User: The target is an MmcQ/YjbR family DNA-binding protein from bacteria. Here are the two starting sequences.

Target: MPRLKPLTRLRRLCLALPDAHEVEAWGAPTFRVKNRIFAMYAQPDNHHGAGREGVWIKAHAENQRLMVRAEPKRYFVPPYVGPKGWVGVFLDGPPAVDWETLGELLRDAWVATAPAKLRGRA
Starting binder: MEEFIKKLINRAKELKEQGKSPEEIVDALSHMVVIEQMSMDENTSDEEAKFLNILQKLLEALKKIIRFLNQ

The structures here are computer models, and every verdict on binding is a prediction scored from those models, not a measurement. First change: V34I. The binder's Val34, on helix 2, lies against the target's Ala25 and Trp26. Is V34I harmful or helpful?

Expert: Neither, apparently. The candidate is predicted to bind about as well as the starting design, which remains the current lead. Ile34 covers the same Ala25 and Trp26, while the binder's Gln37 loses its hydrogen bond to the target's Arg32. Ile is only slightly larger than Val and just as greasy, which probably explains why so little changes.

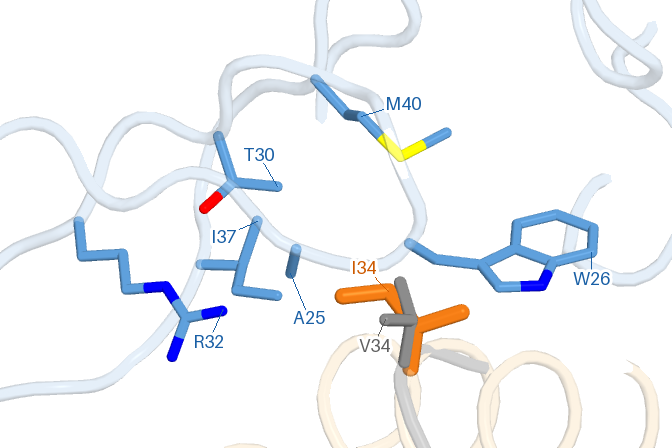
V34I in close-up, with the old side chain in gray, the new one in orange and target residues, including Ala25 and Trp26, in blue. Dashes in these pictures mark polar contacts in a single prediction; the discussion ignores those that don't recur across predictions.

User: Next, D41F/E60A. Asp41, in the binder's loop, hydrogen-bonds through its backbone to the target's Arg36. Glu60, on helix 3, uses its side chain to hydrogen-bond to the backbone of the target's Trp26. Would the D41F/E60A variant outcompete the current lead?

Expert: No, plausibly it would lose; the predicted drop is clear. Phe41 now rests on the target's Lys58 and Trp86, but Ala60 makes no lasting contact. Nearby, the binder's Met40 loses both its packing against Arg36 and its backbone hydrogen bond to Lys58. One likely factor is that Ala has no polar side chain to replace Glu60's hydrogen bond, though the two changes can't be judged separately. The lead stays.

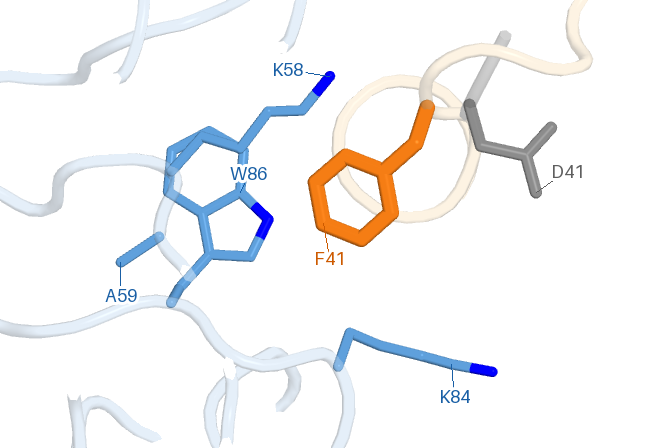
D41F in close-up, beside the target's Lys58 and Trp86.

User: What about S39M? Ser39, on helix 2, only just reaches the target's Lys84. Is it an upgrade?

Expert: No, more of a sidegrade: predicted binding is about level. Met39 does lie against the target's Val81 and Lys84. Elsewhere, the binder's Ser30 gains a hydrogen bond to Trp26's backbone, Asp41 a salt bridge with Lys84, and Asn53 a hydrogen bond to Asn35, while Met40 loses its backbone bond to Lys58. On paper that is a net gain, so the contacts don't explain the tie. The lead is unchanged.

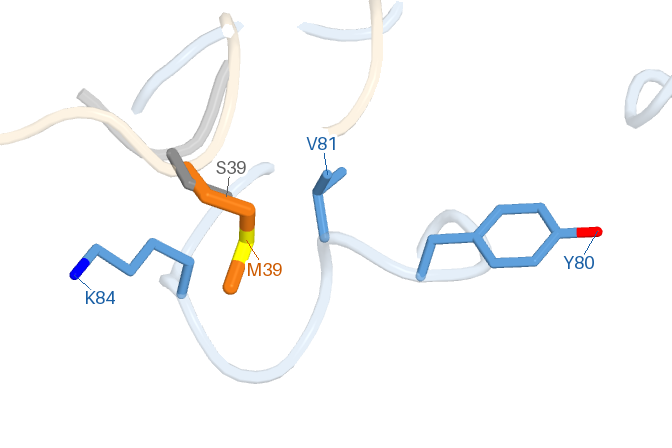
S39M in close-up, near the target's Val81 and Lys84.

User: Now M40L. Met40, in the loop, packs against the target's Arg36 and makes a backbone hydrogen bond to Lys58. Would this variant be preferred over the current lead for engaging the target?

Expert: Yes, it is predicted to bind better, so M40L is carried forward. Leu40 keeps both of those contacts. Around it, the binder's Met38 gains a backbone hydrogen bond to Lys58, Ser39 settles against Lys84, and Glu42 pairs backbone to backbone with the target's Thr113; Ile35 loses touch with Val81. Leu is shorter than Met but equally nonpolar, and that shape may suit the loop better. This is an inference, since residue 40's own contacts are the same.

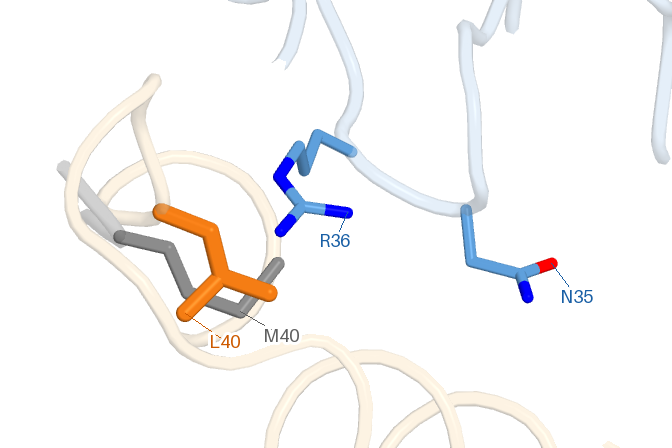
M40L in close-up, with the target's Asn35 and Arg36.

User: With Leu40 in place, take H31L/E42Y. His31, on helix 2, packs against the target's Trp26 and hydrogen-bonds to it. Glu42, in the loop, pairs through its backbone with Thr113 and forms a salt bridge with Arg119. Harmful or helpful?

Expert: Helpful, apparently, by a clear predicted margin, and both changes join the lead. Leu31 covers the target's Trp26 and Tyr80. Tyr42 keeps the backbone pairing with Thr113 and lies against Arg119 in place of the salt bridge. Two small contacts go: the binder's Val34 with Trp26, and Ser39 with Lys84. A nonpolar Leu probably suits the two aromatic rings, but the pair was tested together, so neither change can claim the gain.

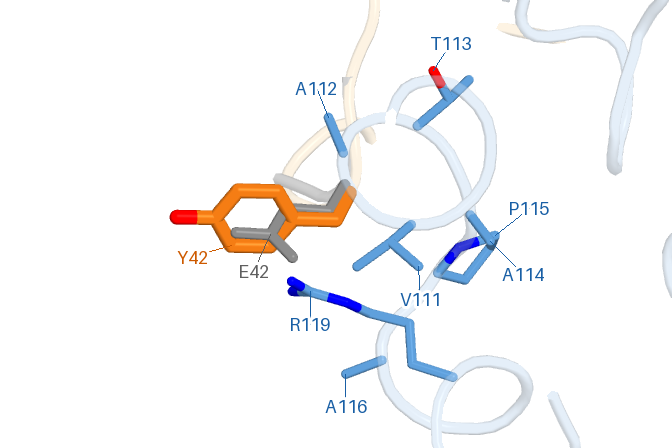
E42Y in close-up, with the target's Thr113 and Arg119 among the residues drawn.

User: Then D27Y/V34F. Asp27, on helix 2, sits at the edge of contact with the target's Trp26, and Val34 packs against Ala25. Would this candidate outcompete the current lead?

Expert: No, plausibly it would lose, and by a wide margin. The model doesn't settle on a trustworthy placement for this candidate, so there are no new contacts to read. Phe is much bulkier than Val, and position 34 may lack the room, whereas the smaller step to Ile made little difference. D27Y came along too, so the blame can't be assigned. The lead stays.

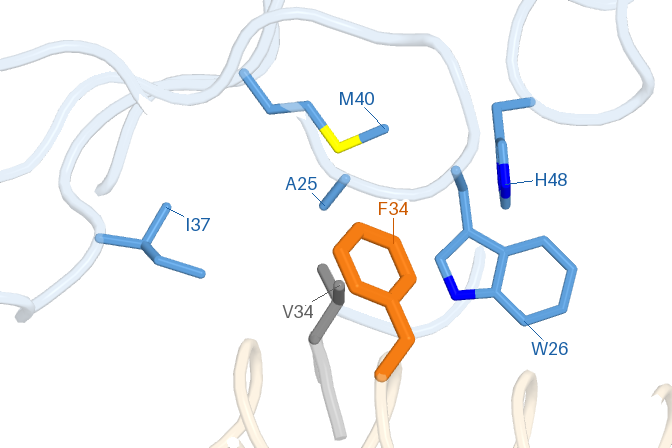
V34F in close-up, near the target's Ala25 and Trp26.

User: And D41S/Y42R? Asp41 makes its backbone hydrogen bond to the target's Arg36; Tyr42 pairs with Thr113 through its backbone and lies against Arg119. Is this an upgrade?

Expert: No, a downgrade, and a large one by prediction. Again the binder has no reliable modelled position, so its contacts can't be described. A plausible reason is charge: Arg42 would bring a positive group towards the target's positive Arg119. D41S may contribute as well, and nothing here separates them. The lead is kept.

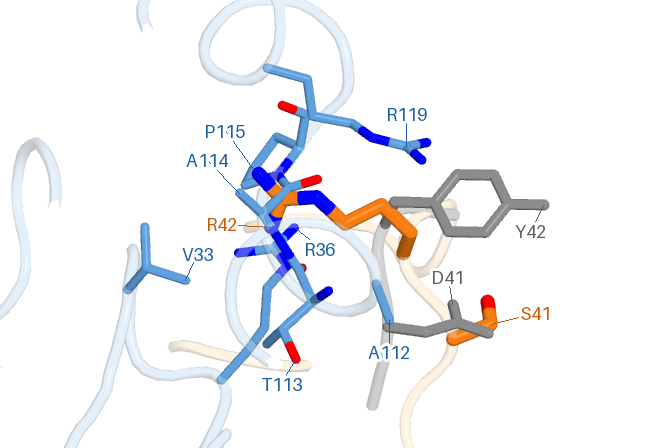
D41S/Y42R laid onto the earlier design's pose, near the target's Arg36, Thr113 and Arg119.

User: M38L/Y42F looks milder. Met38, on helix 2, packs among the target's Ile37, Met40, Trp56, Val81 and Trp86, with a backbone hydrogen bond to Lys58. Tyr42 has the contacts just described. Would this variant be preferred over the current lead?

Expert: No, the lead is predicted to bind far better. This candidate also lacks a dependable modelled pose, so the contacts can't explain the size of the loss. Leu is shorter than Met and may fill that greasy pocket less fully, but this is a guess, and Y42F, which removes only a hydroxyl, was changed at the same time. The lead is unchanged.

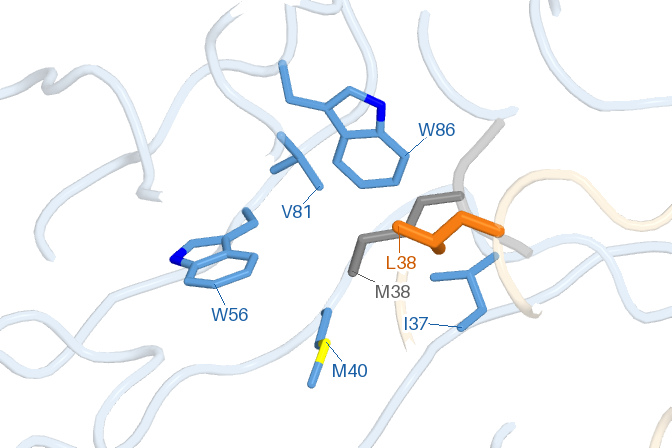
M38L in close-up, among the target's Ile37, Met40, Trp56, Val81 and Trp86.

User: Try I35W, a single change. Ile35, on helix 2, packs against the target's Tyr80. Harmful or helpful?

Expert: Harmful, apparently, and strongly so. Trp35 reaches both Trp56 and Tyr80 on the target, yet its neighbours on the binder pay for it: Leu31 loses Tyr80, Val34 loses Ala25, and Glu60 loses its hydrogen bond to Trp26's backbone. The likely reason is bulk, with the large ring system disturbing the packing around it. The lead stays.

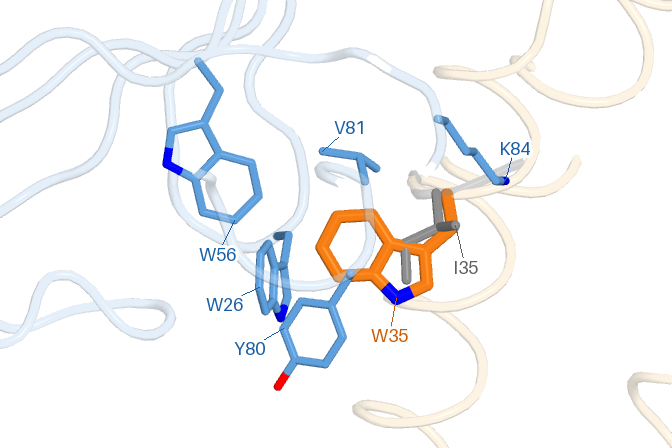
I35W in close-up, with the target's Trp56 and Tyr80 among the residues drawn.

User: E17S is on helix 1, where Glu17 has no lasting contact with the target. Would it outcompete the current lead?

Expert: Plausibly not; they look evenly matched. Ser17 has no lasting contact with the target either. A position this far from the interface would be expected to matter little to binding, and the lead remains as it was.

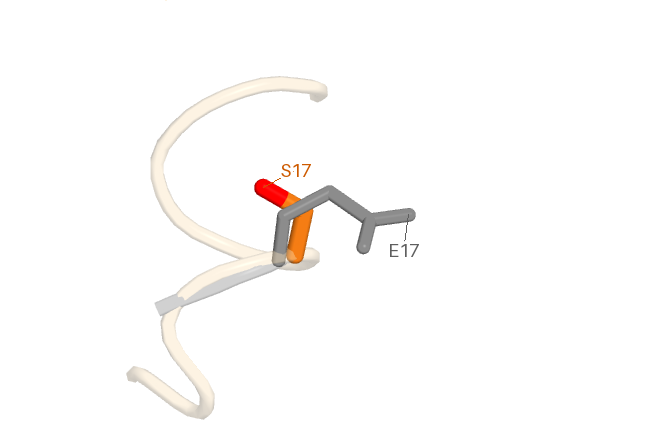
E17S in close-up, with no target residue near enough to be drawn.

User: Next, K50D/N53L, both on helix 3. Lys50 makes no steady contact, and Asn53 packs against the target's Asn35. Is it an upgrade?

Expert: Yes, an upgrade by prediction, and both changes are carried forward. Asp50 hydrogen-bonds to the target's Asn35, Leu53 packs against that same residue, and the binder's Ala49 now touches it too. Glu60's hydrogen bond to Trp26's backbone is lost. Asp50's new polar contact is a reasonable explanation, but the changes arrived together, so the credit stays shared.

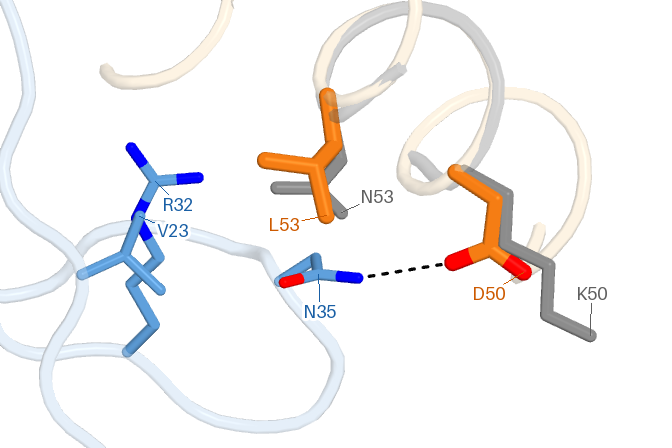
K50D/N53L in close-up, around the target's Asn35.

User: Now T44S. Thr44, in the loop, makes a backbone hydrogen bond to the target's Arg36. Would the variant be preferred over the current lead?

Expert: No, the lead is predicted to bind much better. The model finds no trustworthy placement for the Ser44 candidate. Ser lacks Thr's methyl group, which may help hold the loop in shape, but no contact shows this: the bond to Arg36 comes from the backbone, which both residues have. The lead stays.

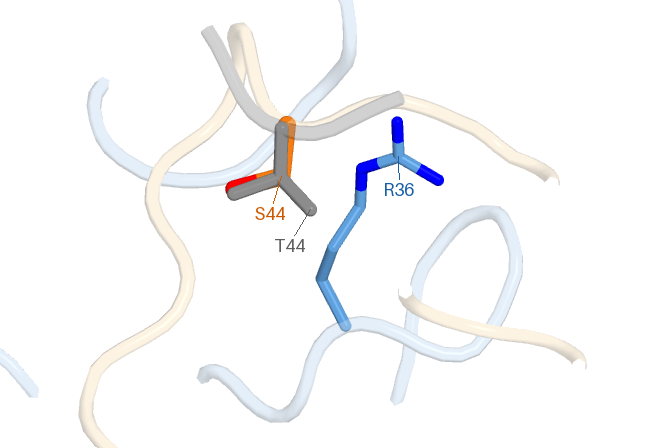
T44S laid onto the earlier design's pose, beside the target's Arg36.

User: What if T44S is joined by another change, as M38K/T44S? Met38 packs among the same five target residues as before, and its backbone now hydrogen-bonds to both Lys58 and Trp86. Harmful or helpful?

Expert: Harmful, apparently, and again by a large margin. Lys38 still lies among those five residues but loses the backbone bond to Trp86. Ser44 keeps its backbone bond to Arg36. The binder's Val34 loses Ala25, and Ala49 loses Arg36. A positive charge is probably a poor fit for a mostly greasy pocket, but T44S alone was already predicted to be far worse, so M38K's share is unknown. The lead is unchanged.

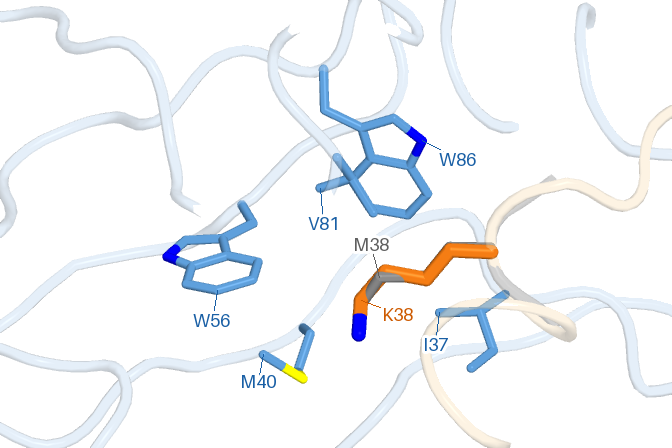
M38K in close-up, among the target's Ile37, Met40, Trp56, Val81 and Trp86.

User: L31R/L53W, then. Leu31 covers the target's Trp26 and Tyr80, and Leu53 packs against Asn35. Would it outcompete the current lead?

Expert: Plausibly not; they look evenly matched. Arg31 keeps Trp26 but not Tyr80, while Trp53 touches Val23 as well as Asn35. On the binder, Val34 swaps Ala25 for Trp26 and Ile35 gains Trp26, but Ala49 and Asp50 both lose Asn35. The larger Trp53 may offset what is lost elsewhere, though the pair can't be split. The lead stays.

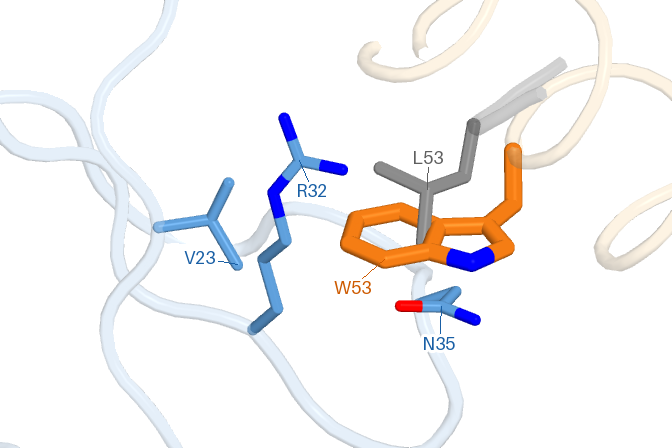
L53W in close-up, near the target's Val23 and Asn35.

User: A49I adds bulk on helix 3, where Ala49 packs against the target's Asn35 and Arg36. Is it an upgrade?

Expert: No, a downgrade, and a large one by prediction. Ile49 touches the same two residues, and the binder's Asp27 gains a backbone hydrogen bond to Trp26. However, Met38 loses its backbone bond to Lys58, Leu40 its packing against Arg36, and Tyr42 its backbone pairing with Ala112. The extra size probably disturbs the fit of the nearby loop. The lead is kept.

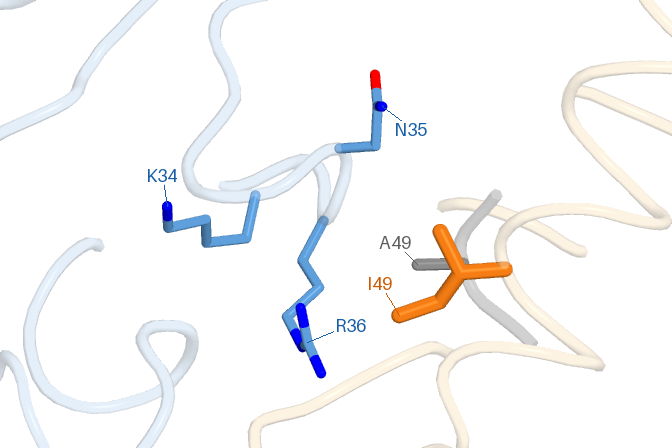
A49I in close-up, beside the target's Asn35 and Arg36.

User: And S45I/Q56R? Ser45, in the loop, comes only marginally close to the target's Arg36. Gln56, on helix 3, hydrogen-bonds to Glu24's backbone and to Arg32, and packs against Ala25. Would this variant be preferred over the current lead?

Expert: No, the lead is predicted to bind far better. Ile45 gains nothing firm. Arg56 keeps the bond to Glu24's backbone but places its positive charge close to the target's Arg32, and the binder's Val34 shifts from Ala25 to Trp26. Repulsion between like charges is a likely cause, though S45I can't be ruled out.

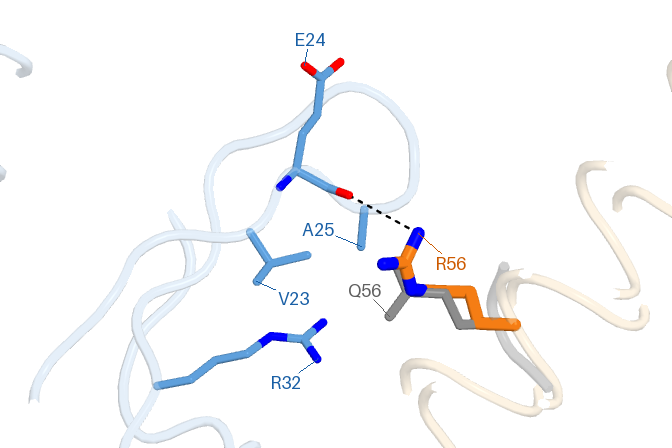
Q56R in close-up, with the target's Glu24, Ala25 and Arg32 among the residues drawn.

User: So which design finishes as the overall best?

Expert: The one carrying M40L, H31L/E42Y and K50D/N53L, predicted to bind far better than the starting design.

Final binder: MEEFIKKLINRAKELKEQGKSPEEIVDALSLMVVIEQMSLDYNTSDEEADFLLILQKLLEALKKIIRFLNQ

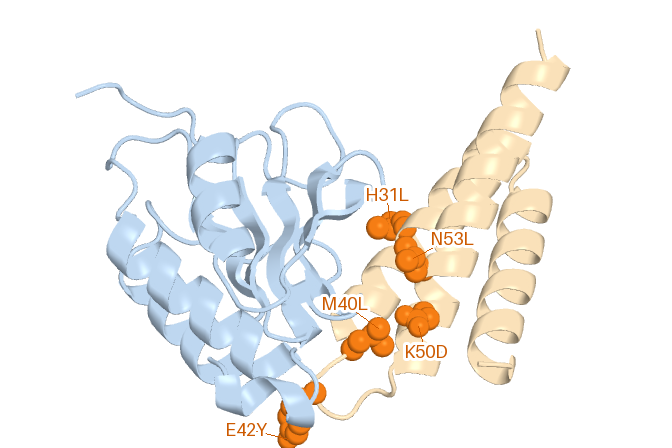
The whole final complex, with the target in pale blue, the binder in pale orange and the side chains that differ from the start as orange spheres.

User: What does this target want from a binder?

Expert: The predictions favor a greasy helix 2, a closely fitted loop and a helix 3 that is small or polar where it meets the target.

On helix 2, Met38 sits in the pocket formed by the target's Ile37, Met40, Trp56, Val81 and Trp86. Leu and Lys there appear only in losing pairs, so keeping Met is the cautious choice. Position 35 favors Ile, since Trp alone is predicted to be far worse. Position 34 accepts Val or Ile; Phe is doubtful. Leu31 suits Trp26 and Tyr80, but Arg is tolerated alongside L53W, so that position is less strict.

In the loop, Leu40 is favored over Met, and Thr44 should stay, even though the contacts don't show why. Tyr42 arrives in a winning pair, while Arg and Phe there appear only in losing ones. Asp41 is best left alone, as both pairs that replace it lose.

On helix 3, position 49 needs a small residue such as Ala. Asp50 and Leu53 are favored together around the target's Asn35, and Gln56 suits Glu24's backbone and Arg32. Asp46, never varied, forms a salt bridge with Arg36.

What to avoid is extra bulk at 35 and 49 and, less certainly, at 34. Added positive charge near the target's Arg32 or Arg119 also looks risky, though it was tested only in pairs.